# Side-chain replacements in a minibinder for YjbI

A phenylalanine, its aromatic ring projecting from a helix, is the landmark of this site on YjbI, a hemoglobin-like protein from Hyphomicrobiales.

Target sequence: MNEVVQKGRSLYHELGGEEAIRRLVDIFYDIVEQDEDAAELHLLHRRGHGVAHSREEQFNYLCGFFGGPSYYVQKHGHSRLKEIHEHVAIGPELRDLWLKCMRQAVDKAELPERLQDLILRHFTFAAETTRNRE

Starting 81-residue minibinder: SLEEKMEELIEENPELADELSDEEVKEIVADYPKEIMKLLKENLGMDFDFTEEEAYFMLQSMMQDPEKRKVVKIIVKKYLQ

Modelled complex:
């Protein structure tokens, strides 16, 4: 592959496309459901629409987030992360728990090693801009 | 907070957010990602170091969120001035 193809590339494609995003999200939510340390995050999802719904919504969001298909926008008409979470109290502790679970998921998802720190930085930036409580 | 700084930047520069098309902004970001990220960091008070590739992908991700897209557009316009 040459520079012209790489200039048009997205992080979505670099990570492995739809299959890679699906794998990451599934592993993330398996951790949320199973890890005792993730209990607060698991409960938050059960109070909402449930974990199965959240798997699909997060998959749809992350595809677009990394520059792939905008499934979330197609379904909901927007992708404003802050608005999506306006009904949930997100303080530093919940943010950090989410990032901890996501780091574990990234470690297990068979993603390109050179991109793992980069996507965790993306998640960190997104989580901080979603935080709505001190 | 970072969110408050982004909102403030948008409020202070409403004209700049609308001067460039999405495509024009994407072209500049592709050509000068480190320079755009440096200016963005200065305006938002961020202390992140990015390689050129990392800056490009971060800016690309920000373009996917409508509010963050406005921030990137403002920064690109400031860069061109």
């Amino acid at each position: 592959m040459n520079e012209v193809v790489q200039k048009g590339r997205s992080l979505y494609h670099e990570l492995g496309g739809e299959e890679a995003i699906r794998r990451l999200v599934d592993i993330f939510y398996d951790i949320v459901e199973q890890d005792e340390d993730a209990a607060e995050l698991h409960l938050l999802h059960r109070r909402g629409h449930g974990v199965a719904h959240s798997r699909e919504e997060q998959f749809n969001y992350l595809c677009g987030f990394f520059g792939g298909p905008s499934y979330y926008v197609q379904k909901h008409g927007h992708s404003r992360l802050k608005e999506i979470h306006e009904h949930v109290a997100i303080g530093p502790e919940l943010r950090d728990l989410w990032l901890k679970c996501m780091r574990q998921a990234v470690d297990k998802a068979e993603l390109p090693e050179r991109l793992q720190d980069l996507i965790l930085r993306h998640f960190t930036f997104a989580a901080e801009t979603t935080r709505n409580r001190e | 907070s970072l969110e408050e700084k982004m909102e403030e930047l948008i409020e202070e520069n409403p004209e700049l957010a609308d001067e460039l098309s999405d495509e024009e902004v994407k072209e500049i970001v592709a050509d000068y990602p480190k320079e755009i990220m440096k200016l963005l960091k200065e305006n938002l008070g961020m202390d992140f170091d990015f390689t050129e590739e990392e800056a490009y992908f971060m800016l690309q991700s920000m373009m996917q969120d409508p509010e963050k897209r406005k921030v990137v557009k403002i920064i690109v316009k400031k860069y061109l001035q």

All structures here are computed, so every effect on binding is a prediction, not a measurement. Each mutant is made from, and compared with, the best design so far, called the incumbent. Replacements are always in the binder.

## F57V and K68D

Problem: What do F57V and K68D do to affinity?

Solution: They reduce predicted affinity. Helix 5 loses a ring and a charge reverses in helix 6, but neither design has a reliable placement on the target, so contacts cannot explain why.

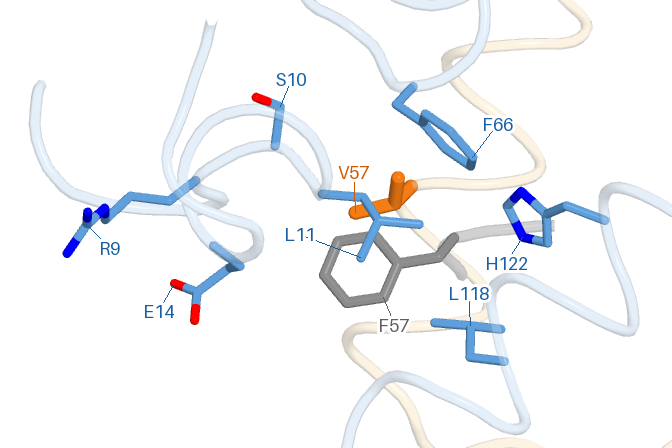
F57V near target L11 and L118, with the old side chain gray, the new one orange and target residues blue. Here and below, any dashes link polar atoms that lie close in one sampled model; only those that persist from model to model count as bonds in the text.

## L2E

Problem: Suppose L2E enters helix 1. What happens to binding?

Solution: It is expected to weaken. An acid may suit this position less than a hydrophobic side chain, though there are no dependable contacts to consult.

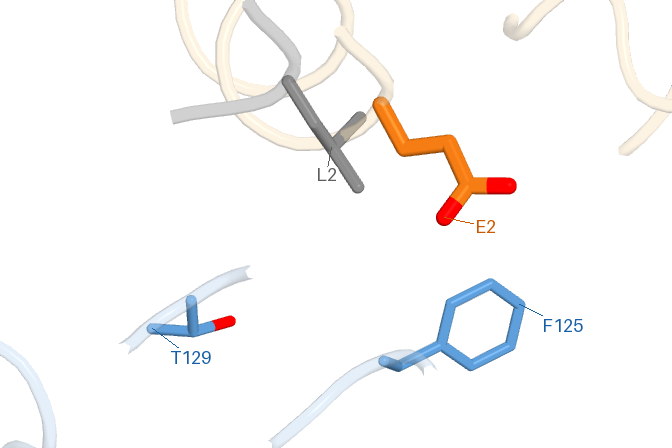
L2E near target F125 and T129.

## F50D and M58I

Problem: F50D goes into a loop and M58I into helix 5. How does binding respond?

Solution: Predicted binding decreases. A ring becomes an acid and a flexible chain becomes branched, but the complex is too uncertain to blame either.

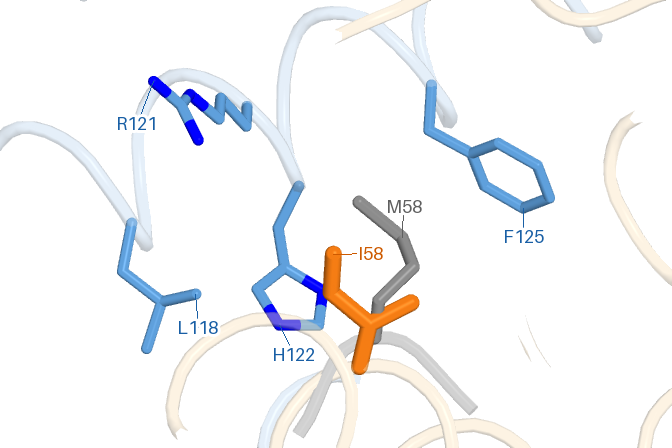
M58I near target H122 and F125.

## L2S and Q60L

Problem: Is the L2S, Q60L mutant a downgrade?

Solution: Yes, a predicted downgrade. Helix 1 loses a leucine and helix 5 gains one, with no trustworthy contacts to account for the result.

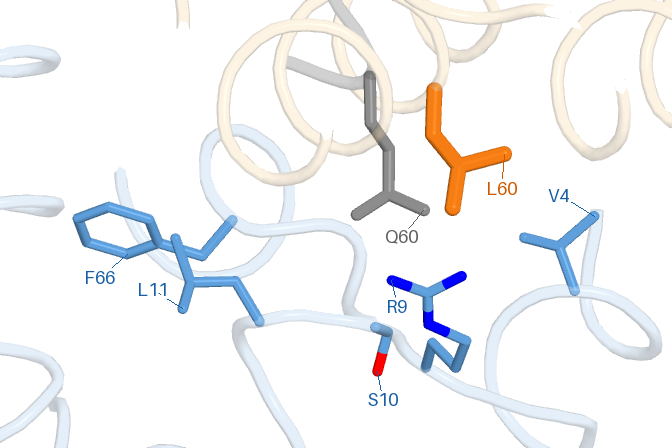
Q60L near target R9 and S10.

## E3D and M6R

Problem: Does the E3D, M6R mutant outperform the incumbent?

Solution: No, it is predicted to underperform. Helix 1 receives a shorter acid and a positive charge, but its placement remains unresolved. The starting design stays.

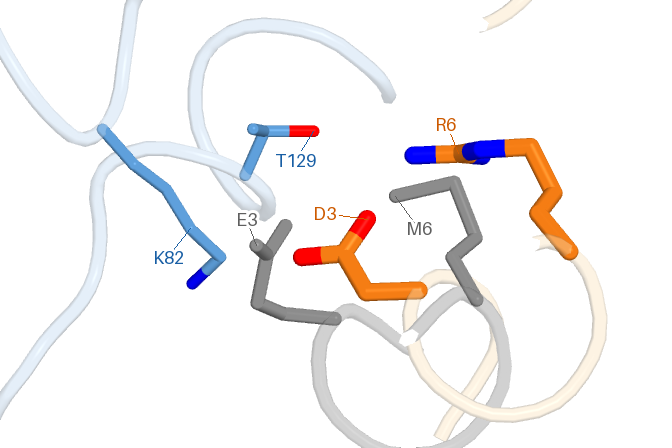
E3D and M6R near target K82 and T129.

## F57Y

Problem: What does F57Y do to affinity?

Solution: It raises predicted affinity, and F57Y carries forward. The binder now adopts a credible position, with Y57 in helix 5 resting against target S10, L11 and L118. Tyrosine keeps the ring and adds a hydroxyl, which plausibly suits a patch where leucines meet a polar serine.

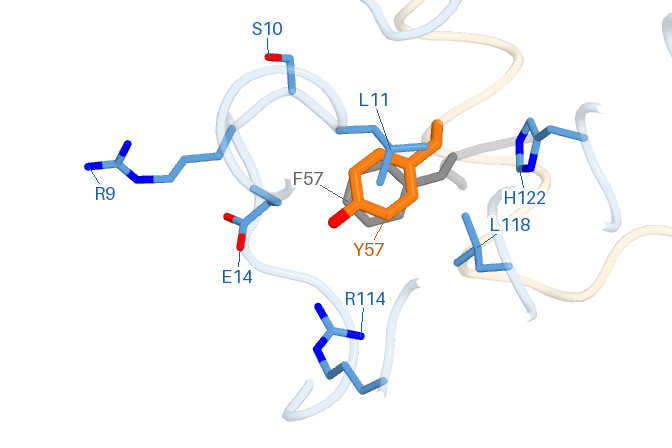
F57Y near target S10, L11 and L118.

## A30W and Y57I

Problem: Suppose A30W and Y57I are introduced. What becomes of binding?

Solution: It is expected to weaken greatly. The incumbent's A30, in helix 3, makes a backbone hydrogen bond to target K7, while its Y57 covers the leucine patch. The mutant has no settled placement; added bulk, the lost ring or both could be responsible.

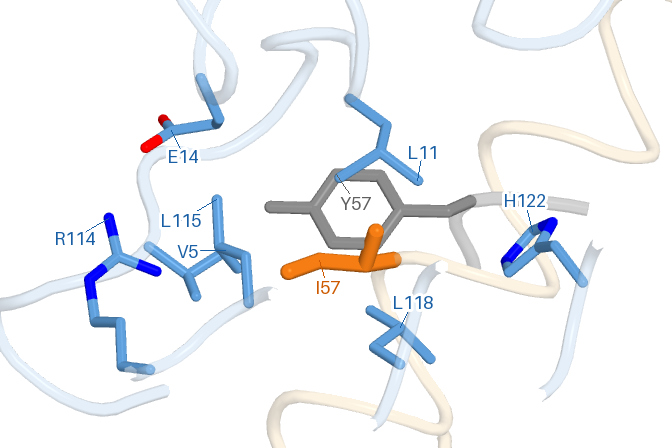
Y57I near target L11 and L118.

## Q60N and D65N

Problem: Q60N and D65N go in together. What happens to binding?

Solution: Predicted binding falls sharply. The incumbent's Q60 touches target S10, and its loop residue D65 hydrogen-bonds to target S79. Shortening one and neutralizing the other may disturb these contacts, but the mutant cannot be placed reliably.

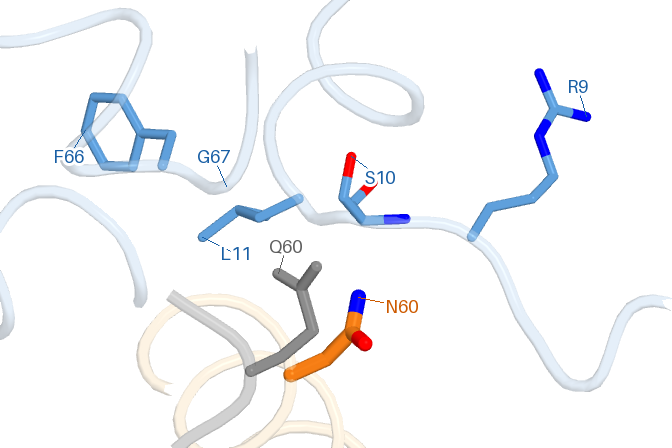
Q60N near target R9 and S10.

## E7N and F48L

Problem: Should E7N with F48L count as a downgrade?

Solution: Yes, computed binding is weaker. In the incumbent, E7 only grazes target R80, whereas the loop's F48 lies against target R121 and F125. Losing either the charge or the ring might matter; the mutant's contacts are uncertain.

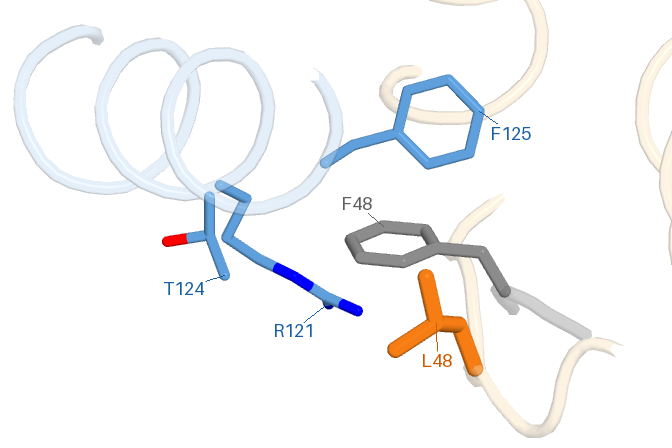
F48L near target R121, T124 and F125.

## E53D and K68E

Problem: Does the E53D, K68E mutant beat the incumbent?

Solution: No, it is predicted to bind less well. Binder E53, in helix 5, forms a salt bridge with target R114 and leans on target L118, while binder K68 hydrogen-bonds to target S79. Aspartate may fall short, and glutamate cannot donate hydrogen bonds as lysine does, but no reliable complex confirms either idea.

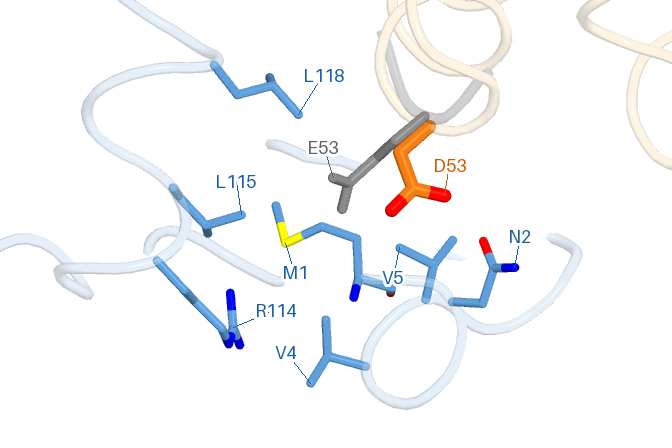
E53D near target R114 and L118.

## F50P and Y56I

Problem: What do F50P and Y56I do to affinity?

Solution: They lower predicted affinity. Binder F50 meets target F125, and binder Y56 hydrogen-bonds to the backbone of target G8. The mutant lacks both rings and the hydroxyl, perhaps explaining why its placement becomes unclear.

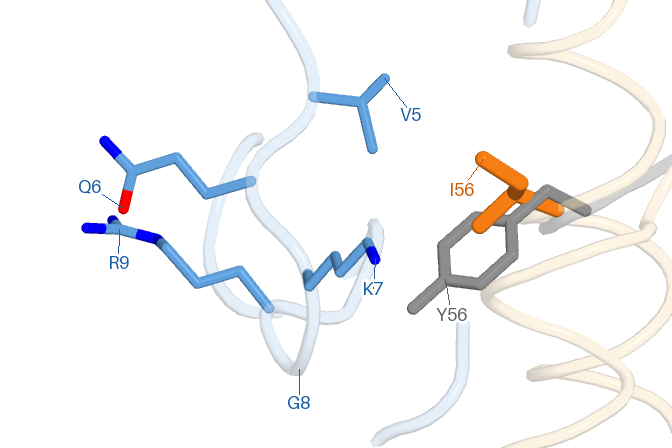
Y56I near target K7, G8 and R9.

## S1N and L2Y

Problem: Suppose the binder acquires S1N and L2Y. What happens to binding?

Solution: It is expected to improve, and both replacements are kept. Position 1 touches target K82 before and after. Y2 retains leucine's contact with target F125 and also reaches target T129. The larger ring may help, although its effect is not isolated.

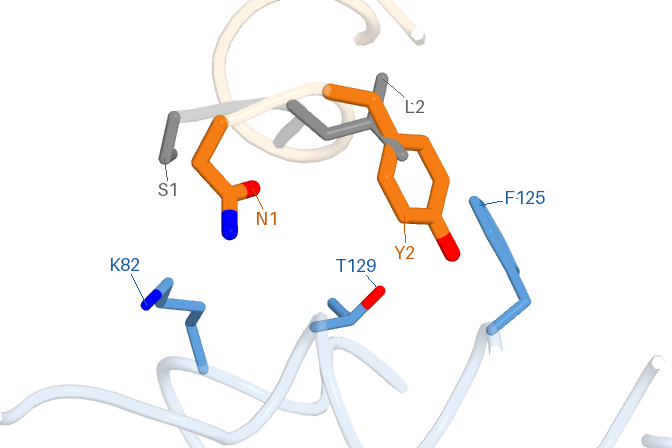
L2Y and S1N near target K82, F125 and T129.

## Y2W and D65G

Problem: Y2W arrives with D65G. How does binding change?

Solution: Modelled binding drops steeply. The contacts of binder Y2 with target F125 and T129, and of binder D65 with target S79, give way to an uncertain complex. Tryptophan may be too large, or glycine may cost a hydrogen bond and loosen the loop.

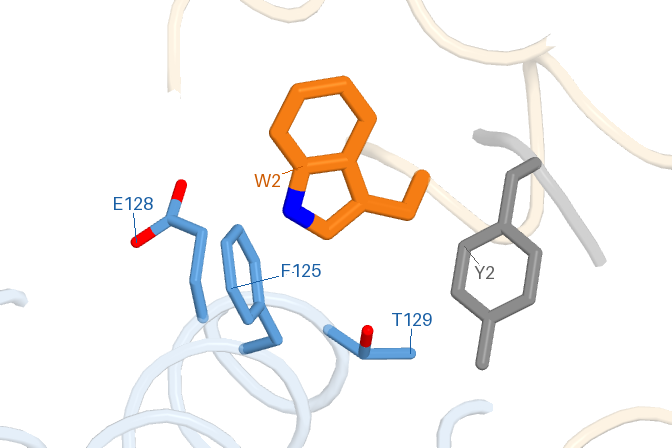
Y2W near target F125 and T129.

## E4D and S61G

Problem: Is the E4D, S61G mutant a step down?

Solution: No, it is a predicted upgrade and becomes the incumbent. E4 has no steady partner, but D4 forms a salt bridge with target K82. G61 gives up serine's hydrogen bonds to the backbone of target F65 and G67, and merely brushes that stretch.

Elsewhere, binder N1 gains a hydrogen bond to the backbone of target T129, and binder M58 and D65 gain contacts with target F65 and V73, respectively. Glycine may let helix 5 settle closer, but either replacement could drive the gain.

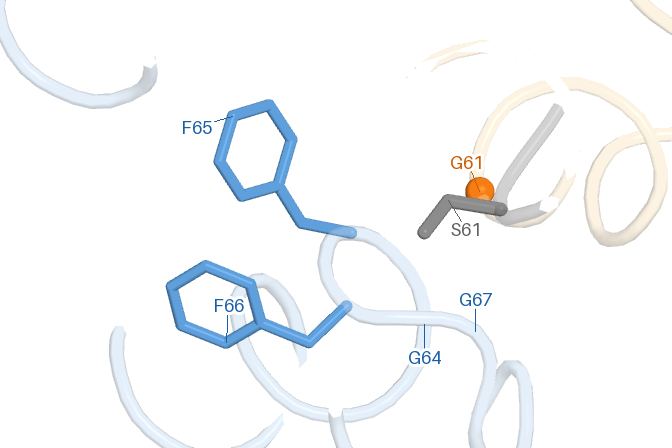
S61G near target G64, F65 and G67.

## M58L and K68Y

Problem: Does the M58L, K68Y mutant outperform the incumbent?

Solution: No, its predicted binding is far weaker. M58 touches target F65, H122 and F125, whereas L58 keeps only F125. Y68 rests against target R80, losing lysine's hydrogen bonds to target S79. Binder F48 and F50 also lose target R121 and H122, respectively, while binder E3 gains target K82, suggesting a broader shift.

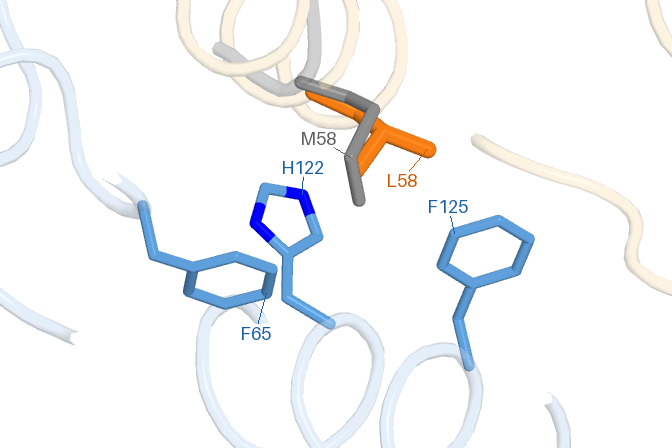
M58L near target F65, H122 and F125.

## F48I

Problem: What does F48I do to affinity?

Solution: It leaves predicted affinity about the same, so the incumbent stays. I48 keeps the contact with target F125 but drops those with R121 and T124, and binder M58 loses target F65. Those contacts appear dispensable here.

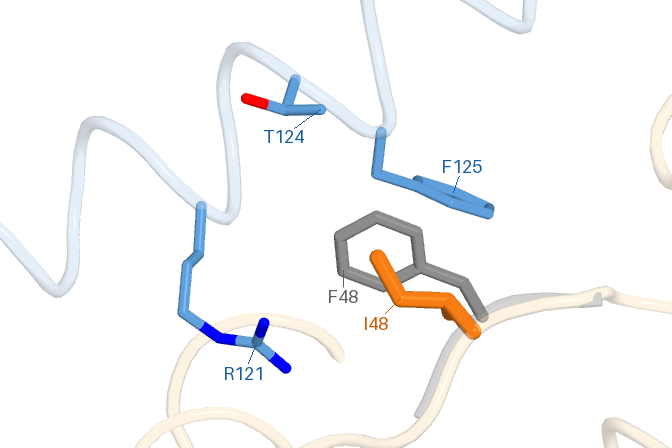
F48I near target R121, T124 and F125.

## Y32N and M58L

Problem: Suppose Y32N accompanies M58L. What happens to binding?

Solution: It is expected to improve, and both carry forward. Loop position 32 has no steady target partner before or after. L58 preserves methionine's contacts with target F65, H122 and F125, while binder F50 loses target H122. The contacts do not explain the gain. Leucine's different fate alongside K68Y suggests that the accompanying replacement matters.

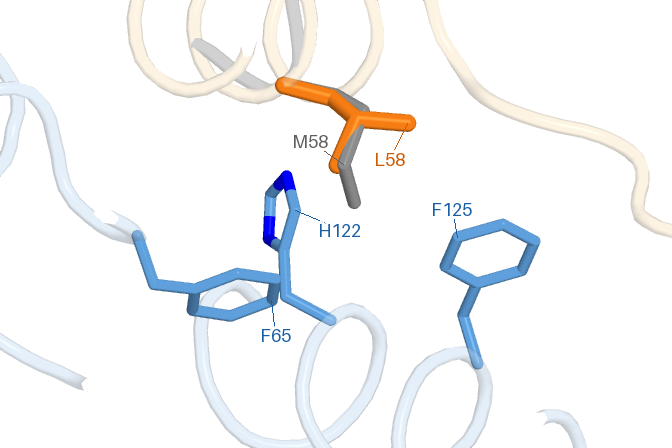
M58L beside target F65, H122 and F125.

## What the target wants

The best design carries S1N, L2Y, E4D, Y32N, F57Y, M58L and S61G. It has a confidently modelled interface and is predicted to bind far better than the start.

Final sequence: NYEDKMEELIEENPELADELSDEEVKEIVADNPKEIMKLLKENLGMDFDFTEEEAYYLLQGMMQDPEKRKVVKIIVKKYLQ

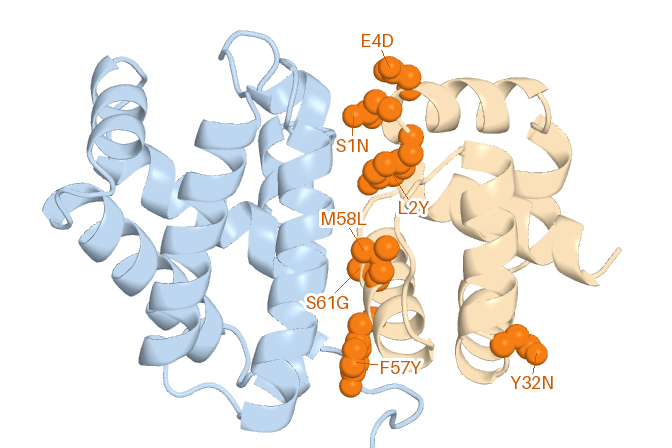
The final complex, with the target pale blue, the binder pale orange and side chains that differ from the start as orange spheres.

The predictions favor hydrophobic side chains around target F125, supplied by binder Y2, M46, F48, F50 and L58, with isoleucine tolerated at 48. The clearest single preference is tyrosine at 57, against target S10, L11 and L118.

Around this core, the favored design pairs acids with target bases: D4 with K82, E7 and E67 with R80, E27 with K7, E53 with R114, and E54 with R121. Binder D65 and K68 hydrogen-bond to target S79, and position 61 is small.

The predictions argue against glutamate at 2. Less certainly, because these replacements come in pairs, they also discourage removing the rings at 50, 56 or 57, placing tryptophan at 2 or 30, shortening E53, and replacing Q60, D65 or K68.